# Fitting an antibody to a strand and loop of a UPF0235 protein

An exposed β-strand is an awkward thing to bind. Greasy and charged side chains sit close together, and any charge that gets covered needs a partner to replace the water it loses. Our site, on the UPF0235 protein DRR06_00145 from a Gammaproteobacteria bacterium, combines such strands with a loop and nearby helices.

Target: MRHYSWRQDTLLIYCHIQPNAAHSAIVGLYNERLKIRISAVATEGAANSCLVKYLAAQFGVPKNRVELIKGLTSRQKTIAITMPIKLPEQASIARA

Starting antibody Fv: VH: EVQLVESGGGLIQPGGSLRLSCAASGFTFSDYDMSWVRQAPGKGLEWVSVIFVGGLTNYADSVKGRFTISRDNSKNTLYLQMSSLRAEDTAVYYCARKVYTYFDYWGQGTMVTVSS VL: DIQMTQSPFTLSASVGDRVTITCRASQSIYADANWYQQKPGKAPKLLIYATDALYSGVPSRFSGSESGTDFTLTISSLQPEDFATYYCQQWFIFRATFGQGTKVEIK

Co-folded model of the target and the binder:
């Protein structure tokens, strides 16, 4: 299974989140998920907020186009990004 | 604490218009997405509309083109402008606060009856 | 898009019973499920979010789980105040979908 899929203009990414990092970064693939380091403490609210903000910037969309739809309390998350303007090279995502 | 109070419901004829309001208190209104959810008498919950922080909106197919969600952050108020009302729009309309994928606080609802 | 099918529509049970309500999503890869309780004439109340996370103030006899496309709400020992209608819900791509509801009645 790939770490992403497209549904019309919406990109789904299947992530593994590593909090408590020095800086946020898309690392690459880990166990068929996109590994993302997040520069926030490992609390649900802080890590989730930081993740949404980071991905919005990386994919060139407003924060409200980044939705955390599965794994809200888990490090394995599904994130929907609607109409992304950019696809970061490290994410290894091809356009549909 | 968090309170959501809907108003503006009532009896209206088919084809009519009505504006619902939801007064919010106990939280920073401008930081939250807001939604309308309705329930016809004796029936289940039906999502109607959402407005995100930043102003993006979406609607259920059954109301698209007829209903308009809006908010006034300076008044801590959510609105639903309903037009071209039909009998099937008869329902209690709830205002709900959205956090991630769920609705954590709901108002008491306001009844809209569309009948000849 | 996503449809949520609850079963059963109506459930008769006695105080003390273990109650299980199932909600099936049409597609399993899109979202967690949330659960709400509603008593007659009242607004819904959130019980479970993120499939299995207990909302603040909700008694521990309530729990949630998933397997594939099935989401389950369990009440381990039914109490008199638990007779109500229960709804599951998902959020995906700017819209919410509710199940049709399960009414839990006194046997």
């Amino acid at each position: 299974m790939r770490h992403y899929s497209w549904r019309q203009d919406t990109l789904l990414i299947y992530c593994h989140i590593q909090p408590n990092a020095a800086h946020s970064a898309i690392v690459g693939l880990y166990n068929e998920r996109l590994k993302i380091r997040i520069s926030a403490v490992a609390t649900e609210g802080a890590a989730n907020s930081c993740l949404v903000k980071y991905l919005a910037a990386q994919f060139g969309v407003p924060k409200n186009r980044v939705e955390l739809i599965k794994g809200l309390t888990s490090r394995q998350k599904t994130i929907a990004i609607t109409m992304p303007i950019k696809l970061p090279e490290q994410a290894s995502i091809a356009r549909a | 604490e968090v309170q959501l109070v809907e108003s503006g419901g009532g009896l209206i004829q088919p084809g009519g218009s009505l504006r619902l309001s939801c007064a919010a208190s106990g939280f920073t209104f401008s930081d939250y997405d807001m939604s309308w959810v309705r329930q016809a008498p004796g029936k289940g919950l039906e999502w109607v509309s959402v407005i995100f922080v930043g102003g993006l909106t979406n609607y259920a197919d059954s109301v698209k083109g007829r209903f308009t969600i809006s908010r006034d952050n300076s008044k801590n108020t959510l609105y639903l402008q309903m037009s071209s009302l039909r009998a099937e729009d008869t329902a209690v309309y709830y205002c709900a606060r959205k956090v991630y994928t769920y609705f954590d606080y709901w108002g008491q609802g306001t009844m809209v009856t569309v009948s000849s | 898009d996503i449809q949520m099918t609850q079963s059963p529509f109506t459930l008769s049970a006695s105080v003390g019973d273990r109650v299980t309500i199932t909600c099936r999503a049409s597609q399993s890869i899109y979202a967690d499920a949330n659960w709400y309780q509603q008593k007659p004439g009242k607004a819904p109340k959130l019980l479970i979010y993120a499939t299995d996370a207990l909302y603040s103030g909700v008694p521990s006899r309530f729990s949630g789980s998933e397997s594939g496309t099935d989401f389950t709400l369990t009440i381990s020992s039914l109490q008199p105040e638990d007779f109500a209608t229960y709804y599951c819900q998902q959020w995906f791509i700017f819209r919410a979908t509710f199940g049709q509801g399960t009414k839990v009645e006194i046997k």

All structures and outcomes here are computed, and none has been tested experimentally. Numbering is sequential along each chain. H: and L: mark the antibody's heavy and light chains, and unprefixed residues belong to the target. Each variant is built on the current lead, initially the starting design.

## 1. H:Tyr100Ile and L:Tyr30Phe

H:Tyr100 in CDR-H3 rests against Asn48 and Leu72, while L:Tyr30 in CDR-L1 touches Leu12 and hydrogen-bonds to Arg7. Against the current lead, predicted binding is far inferior. No reliable complex emerges, and either the lost ring or the lost hydroxyl could be responsible.

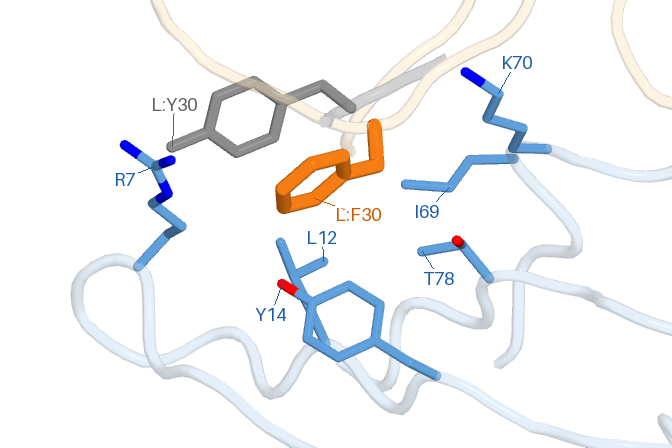
L:Tyr30Phe near Arg7 and Leu12, with the old side chain gray, the new one orange and target residues blue. In every panel, a dashed line is a polar contact in that particular model; some don't hold up in repeat predictions, and the text doesn't count them.

## 2. H:Leu56Ile and H:Tyr100Phe

H:Leu56 in CDR-H2 leans on Asn64, and H:Tyr100 on Asn48 and Leu72. With these changes, modelled binding holds about steady, and the lead stays. Both replacements keep those contacts, suggesting that the H:Tyr100 hydroxyl is dispensable.

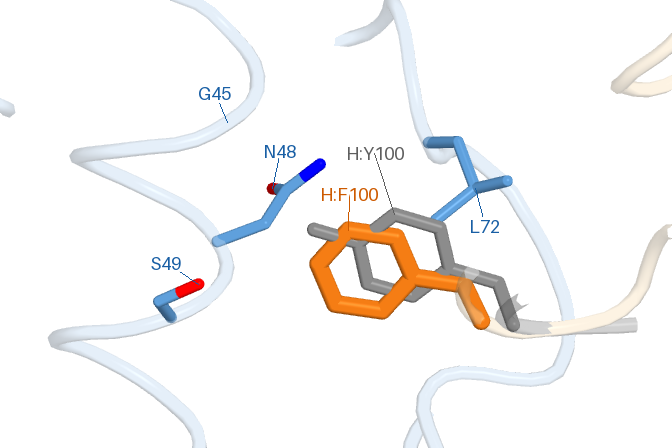
H:Tyr100Phe beside Asn48 and Leu72.

## 3. H:Leu56Met and L:Tyr30Val

The old residues contact Asn64 and the Arg7/Leu12 patch, respectively. This variant's computed binding is roughly on par with the lead's, so it is not kept. Methionine still reaches Asn64, while valine meets Tyr14, Lys70 and Thr78 instead. The tyrosine's bond to Arg7 looks expendable, which casts suspicion on H:Tyr100Ile in variant 1.

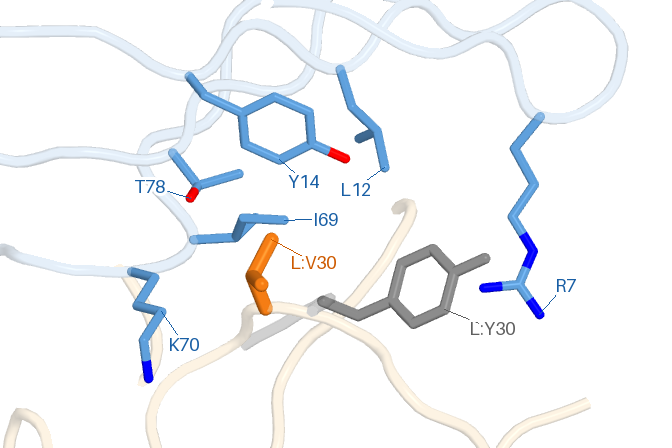
L:Tyr30Val among Arg7, Leu12, Tyr14, Lys70 and Thr78.

## 4. L:Asp32Tyr

L:Asp32 in CDR-L1 pairs its backbone with Ile69's, lies against Lys70 and hydrogen-bonds to the Gly71 backbone. Incorporating tyrosine is predicted to reduce affinity sharply. The variant finds no dependable placement, perhaps because a bulky ring cannot reproduce this close polar fit.

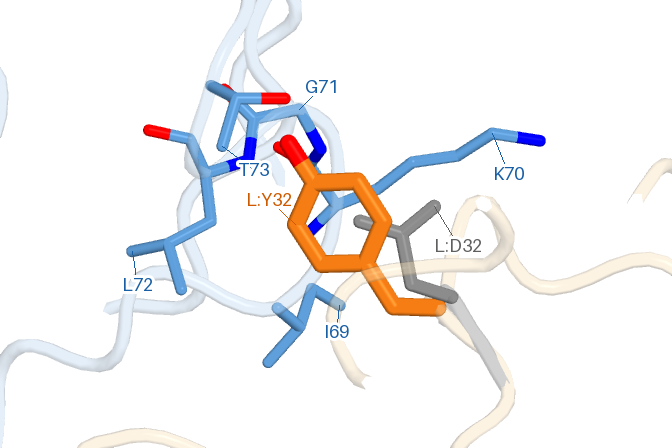
L:Asp32Tyr in superimposed models, beside Ile69, Lys70 and Gly71.

## 5. L:Asp32Ala

The same aspartate, beside Lys70 and Gly71, now shrinks to alanine. Predicted binding is far inferior to the lead's, again without a trustworthy complex. Bulk alone cannot explain both results, so the carboxylate itself probably matters.

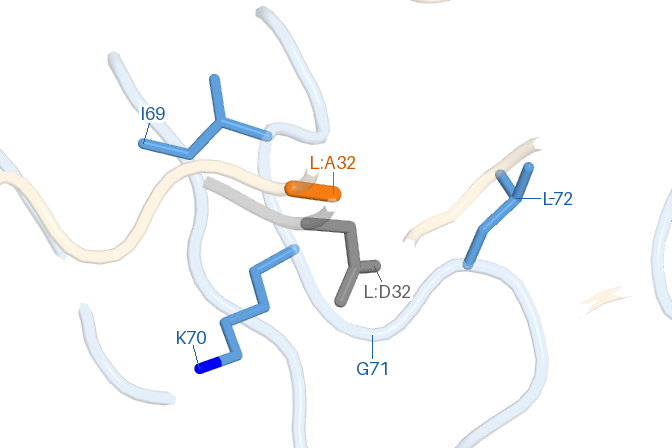
L:Asp32Ala beside Ile69, Lys70 and Gly71.

## 6. H:Tyr102Trp and L:Ile29His

H:Tyr102 in CDR-H3 sits against Leu72, and L:Ile29 in CDR-L1 has no consistent target contact. With this pair, modelled binding weakens greatly and the docking becomes uncertain. Tryptophan might crowd Leu72, or histidine might disturb its own loop.

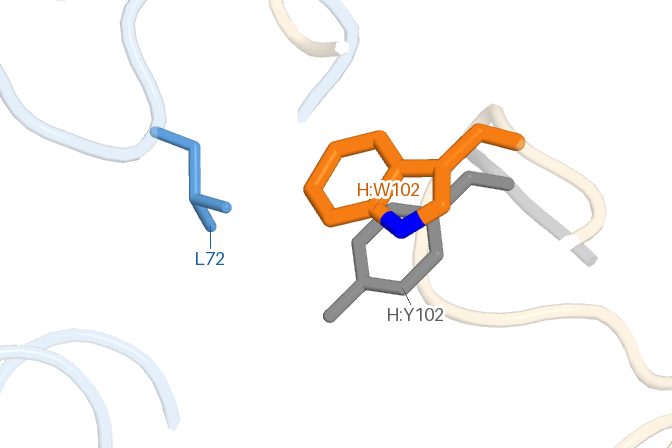
H:Tyr102Trp next to Leu72.

## 7. L:Ala31Leu and L:Asp32Glu

L:Ala31 only grazes Ile69 and Lys70, beside L:Asp32 and its bond to Gly71. Computed binding is much weaker than the lead's, with no settled arrangement. Glutamate keeps the charge but may carry it too far out, although leucine could also contribute.

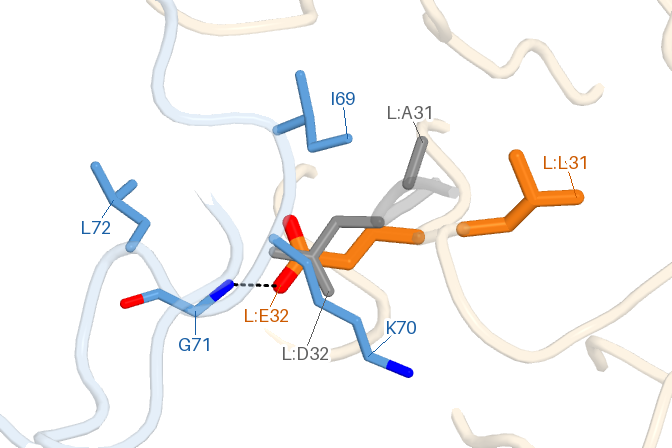
L:Ala31Leu and L:Asp32Glu along Ile69, Lys70 and Gly71.

## 8. L:Ser28Asn and L:Asp32Glu

L:Ser28 in CDR-L1 just brushes Lys70, which L:Asp32 contacts more fully. Incorporating these changes is expected to cut affinity heavily, and no convincing complex forms. Glutamate is common to this variant and the previous one, suggesting that length matters here as well as charge.

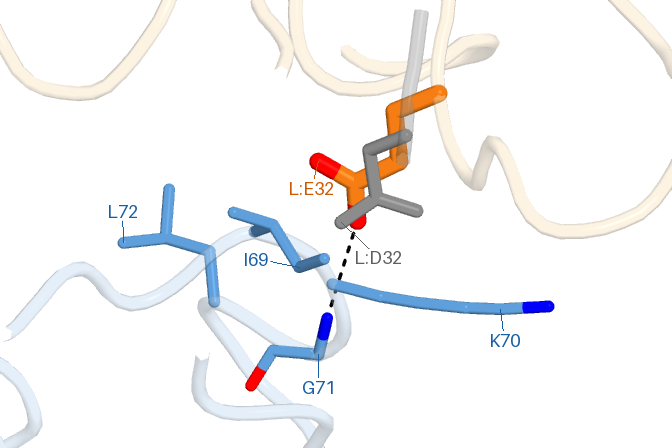
L:Asp32Glu beside Lys70 and Gly71.

## 9. H:Phe52Asn

H:Phe52 in CDR-H2 lies against Asn64. Set against the lead, the variant's predicted binding is inferior. Asparagine hardly reaches Asn64, and contacts with Asn48, Leu72 and Glu67 drop away elsewhere. The shorter side chain probably braces the interface less well.

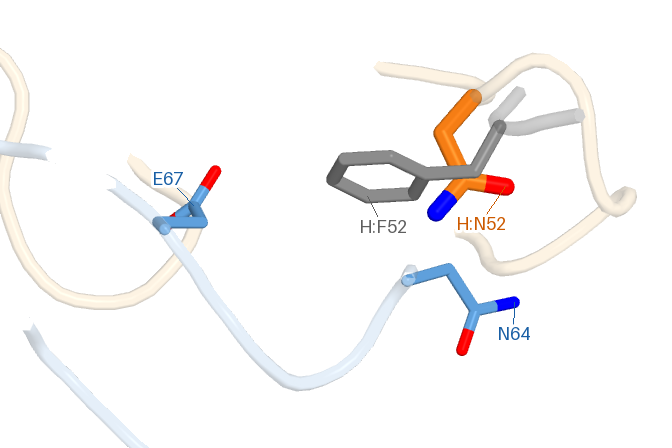
H:Phe52Asn near Asn64 and Glu67.

## 10. L:Ala31Leu and L:Tyr49Arg

L:Ala31 skims Ile69 and Lys70, and the framework residue L:Tyr49 skims Glu44 and Thr73. With both changes, modelled binding improves, making this the current lead. Leucine nestles against Ile69, arginine forms a salt bridge with Glu44, and L:Ile29 now reaches Arg7 and Leu12. Either change could supply the gain, but leucine looks an unlikely culprit for variant 7.

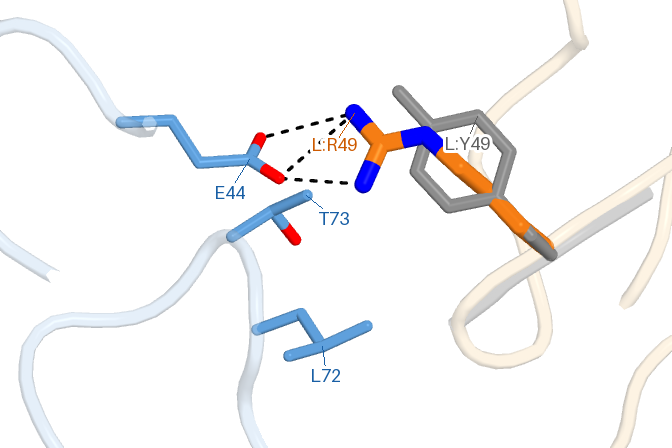
L:Tyr49Arg near Glu44, Leu72 and Thr73.

## 11. H:Phe52Lys and L:Arg49Tyr

H:Phe52 contacts Asn64, and L:Arg49, which reverts here, pairs with Glu44. Computed binding is stronger than the lead's, so this variant takes over, retaining L:Leu31.

The Glu44 bridge disappears. H:Lys52 still lies along Asn64 and adds a salt bridge to Glu67, as does H:Lys98. Their positive charges may offset H:Asp33, now also close to Glu67. Lysine's combination of reach and charge is a plausible explanation, though the reversion prevents assigning sole credit.

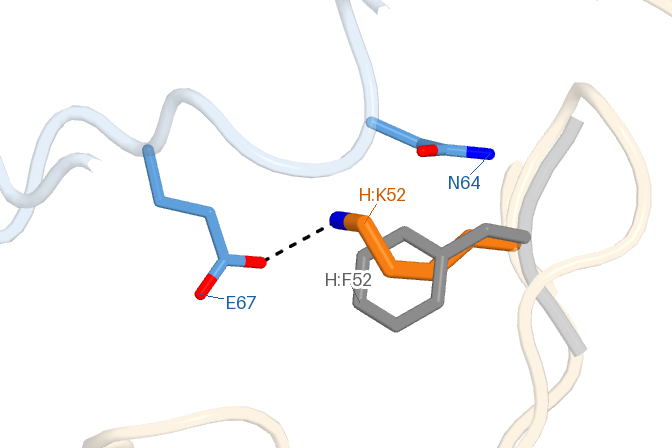
H:Phe52Lys beside Asn64 and Glu67.

## 12. H:Lys52Asn

H:Lys52 spans Asn64 and Glu67. Incorporating asparagine is predicted to reduce affinity greatly, leaving no credible docking. Short and neutral, it probably offers neither the packing of phenylalanine and lysine nor lysine's salt bridge.

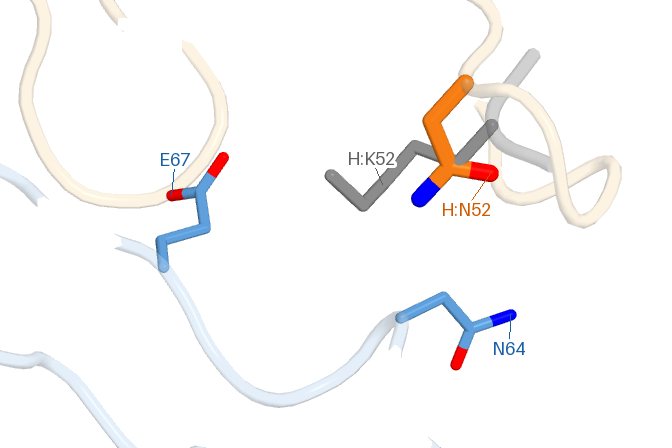
H:Lys52Asn near Asn64 and Glu67.

## 13. H:Val53Asp and L:Trp91Phe

H:Val53 in CDR-H2 makes a backbone hydrogen bond with Asn64, while L:Trp91 in CDR-L3 touches and hydrogen-bonds to Glu67. Predicted binding is far inferior to the lead's. Aspartate scarcely meets Asn64, and phenylalanine touches Glu67 but has no ring NH to donate. Either lost bond could be costly.

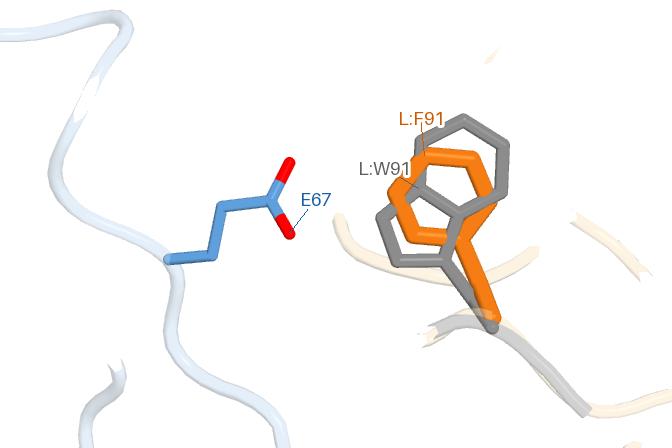
L:Trp91Phe against Glu67.

## 14. H:Leu56Val and L:Phe94Asn

H:Leu56 meets Asn64, and L:Phe94 in CDR-L3 covers Arg65, Glu67 and Thr82. With these changes, modelled binding weakens sharply. Valine keeps its contact, but asparagine only grazes Glu67, and the H:Lys98 salt bridge goes too. The missing ring is the likelier cause.

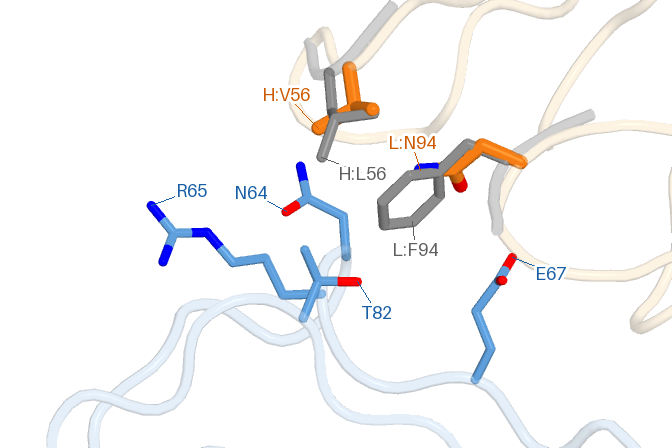
L:Phe94Asn and H:Leu56Val near Asn64, Arg65, Glu67 and Thr82.

## 15. L:Ile29Arg

In the current lead, L:Ile29 rests against Arg7 and Leu12. The variant's computed binding is stronger, and it becomes the lead. Arginine gives up both contacts and merely brushes Lys70, while L:Tyr30 shifts from Lys70 to Tyr14. The loop may settle more favorably, but the contacts do not explain the gain.

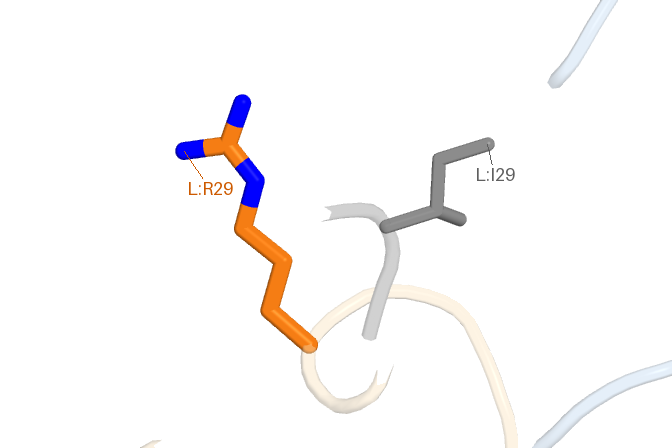
L:Ile29Arg in superimposed models, with no target residue near enough to draw.

## 16. L:Gln27Glu and L:Ser28Glu

L:Gln27 in CDR-L1 hydrogen-bonds to Arg7, and L:Ser28 lightly touches Lys70. Incorporating two glutamates is expected to leave affinity about the same, and the lead stays. Both form salt bridges with Arg7, but these may only repay the cost of displacing water.

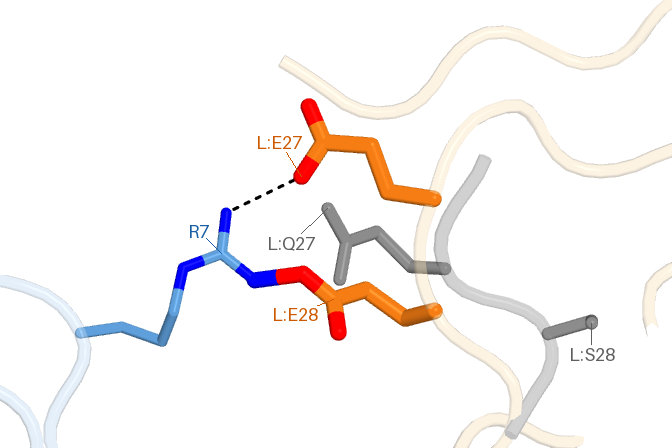
L:Gln27Glu and L:Ser28Glu near Arg7.

## 17. L:Asp32Ser and L:Ala50Pro

L:Asp32 now has a salt bridge with Lys70 as well as its Gly71 bond, and L:Ala50 in CDR-L2 touches Leu72. Against the lead, predicted binding is inferior. Proline keeps the Leu72 contact, but serine loses both polar links, and L:Leu31 leaves Ile69. Despite new hydrogen bonds elsewhere, the absent carboxylate is again the main suspect.

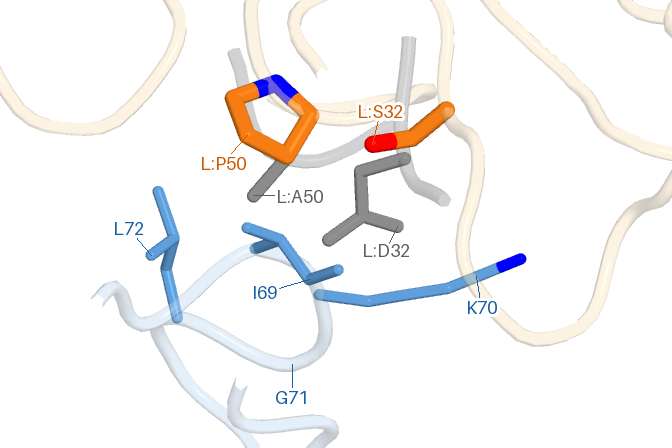
L:Asp32Ser and L:Ala50Pro along Ile69, Lys70, Gly71 and Leu72.

## What this target wants

The best design is variant 15, carrying H:Phe52Lys, L:Ile29Arg and L:Ala31Leu. Its interface is modelled with confidence, and its predicted binding is far better than the starting design's.

Final sequence: VH: EVQLVESGGGLIQPGGSLRLSCAASGFTFSDYDMSWVRQAPGKGLEWVSVIKVGGLTNYADSVKGRFTISRDNSKNTLYLQMSSLRAEDTAVYYCARKVYTYFDYWGQGTMVTVSS VL: DIQMTQSPFTLSASVGDRVTITCRASQSRYLDANWYQQKPGKAPKLLIYATDALYSGVPSRFSGSESGTDFTLTISSLQPEDFATYYCQQWFIFRATFGQGTKVEIK

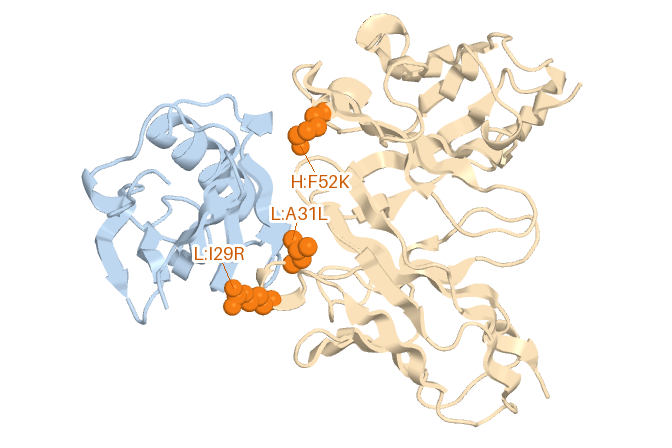
The final complex, with the target pale blue, the antibody pale orange and side chains that differ from the start as orange spheres.

The predictions favor a binder that follows the stretch from Asn64 to Leu72 and answers both charges on its strand. Lys70 and the Gly71 backbone suit a short carboxylate, L:Asp32, with L:Glu66 also pairing with the lysine. Glu67 suits positive charges and hydrogen-bond donors, supplied by H:Lys52, H:Lys98 and L:Trp91.

Around these, the models favor hydrophobic cover: L:Leu31 and L:Phe92 on Ile69, the rings of H:Tyr100 and H:Tyr102 on Leu72, and L:Phe94 across Arg65, Glu67 and Thr82. Several of these preferences rest on paired changes or contacts alone. Arginine is favored at L:29 for unclear reasons, while H:56 and L:30 appear more flexible.

The predictions argue most firmly against replacing L:Asp32 or putting asparagine at H:52, and more tentatively against removing the rings at H:100 and L:94. Extra salt bridges to Arg7 bring no clear predicted benefit.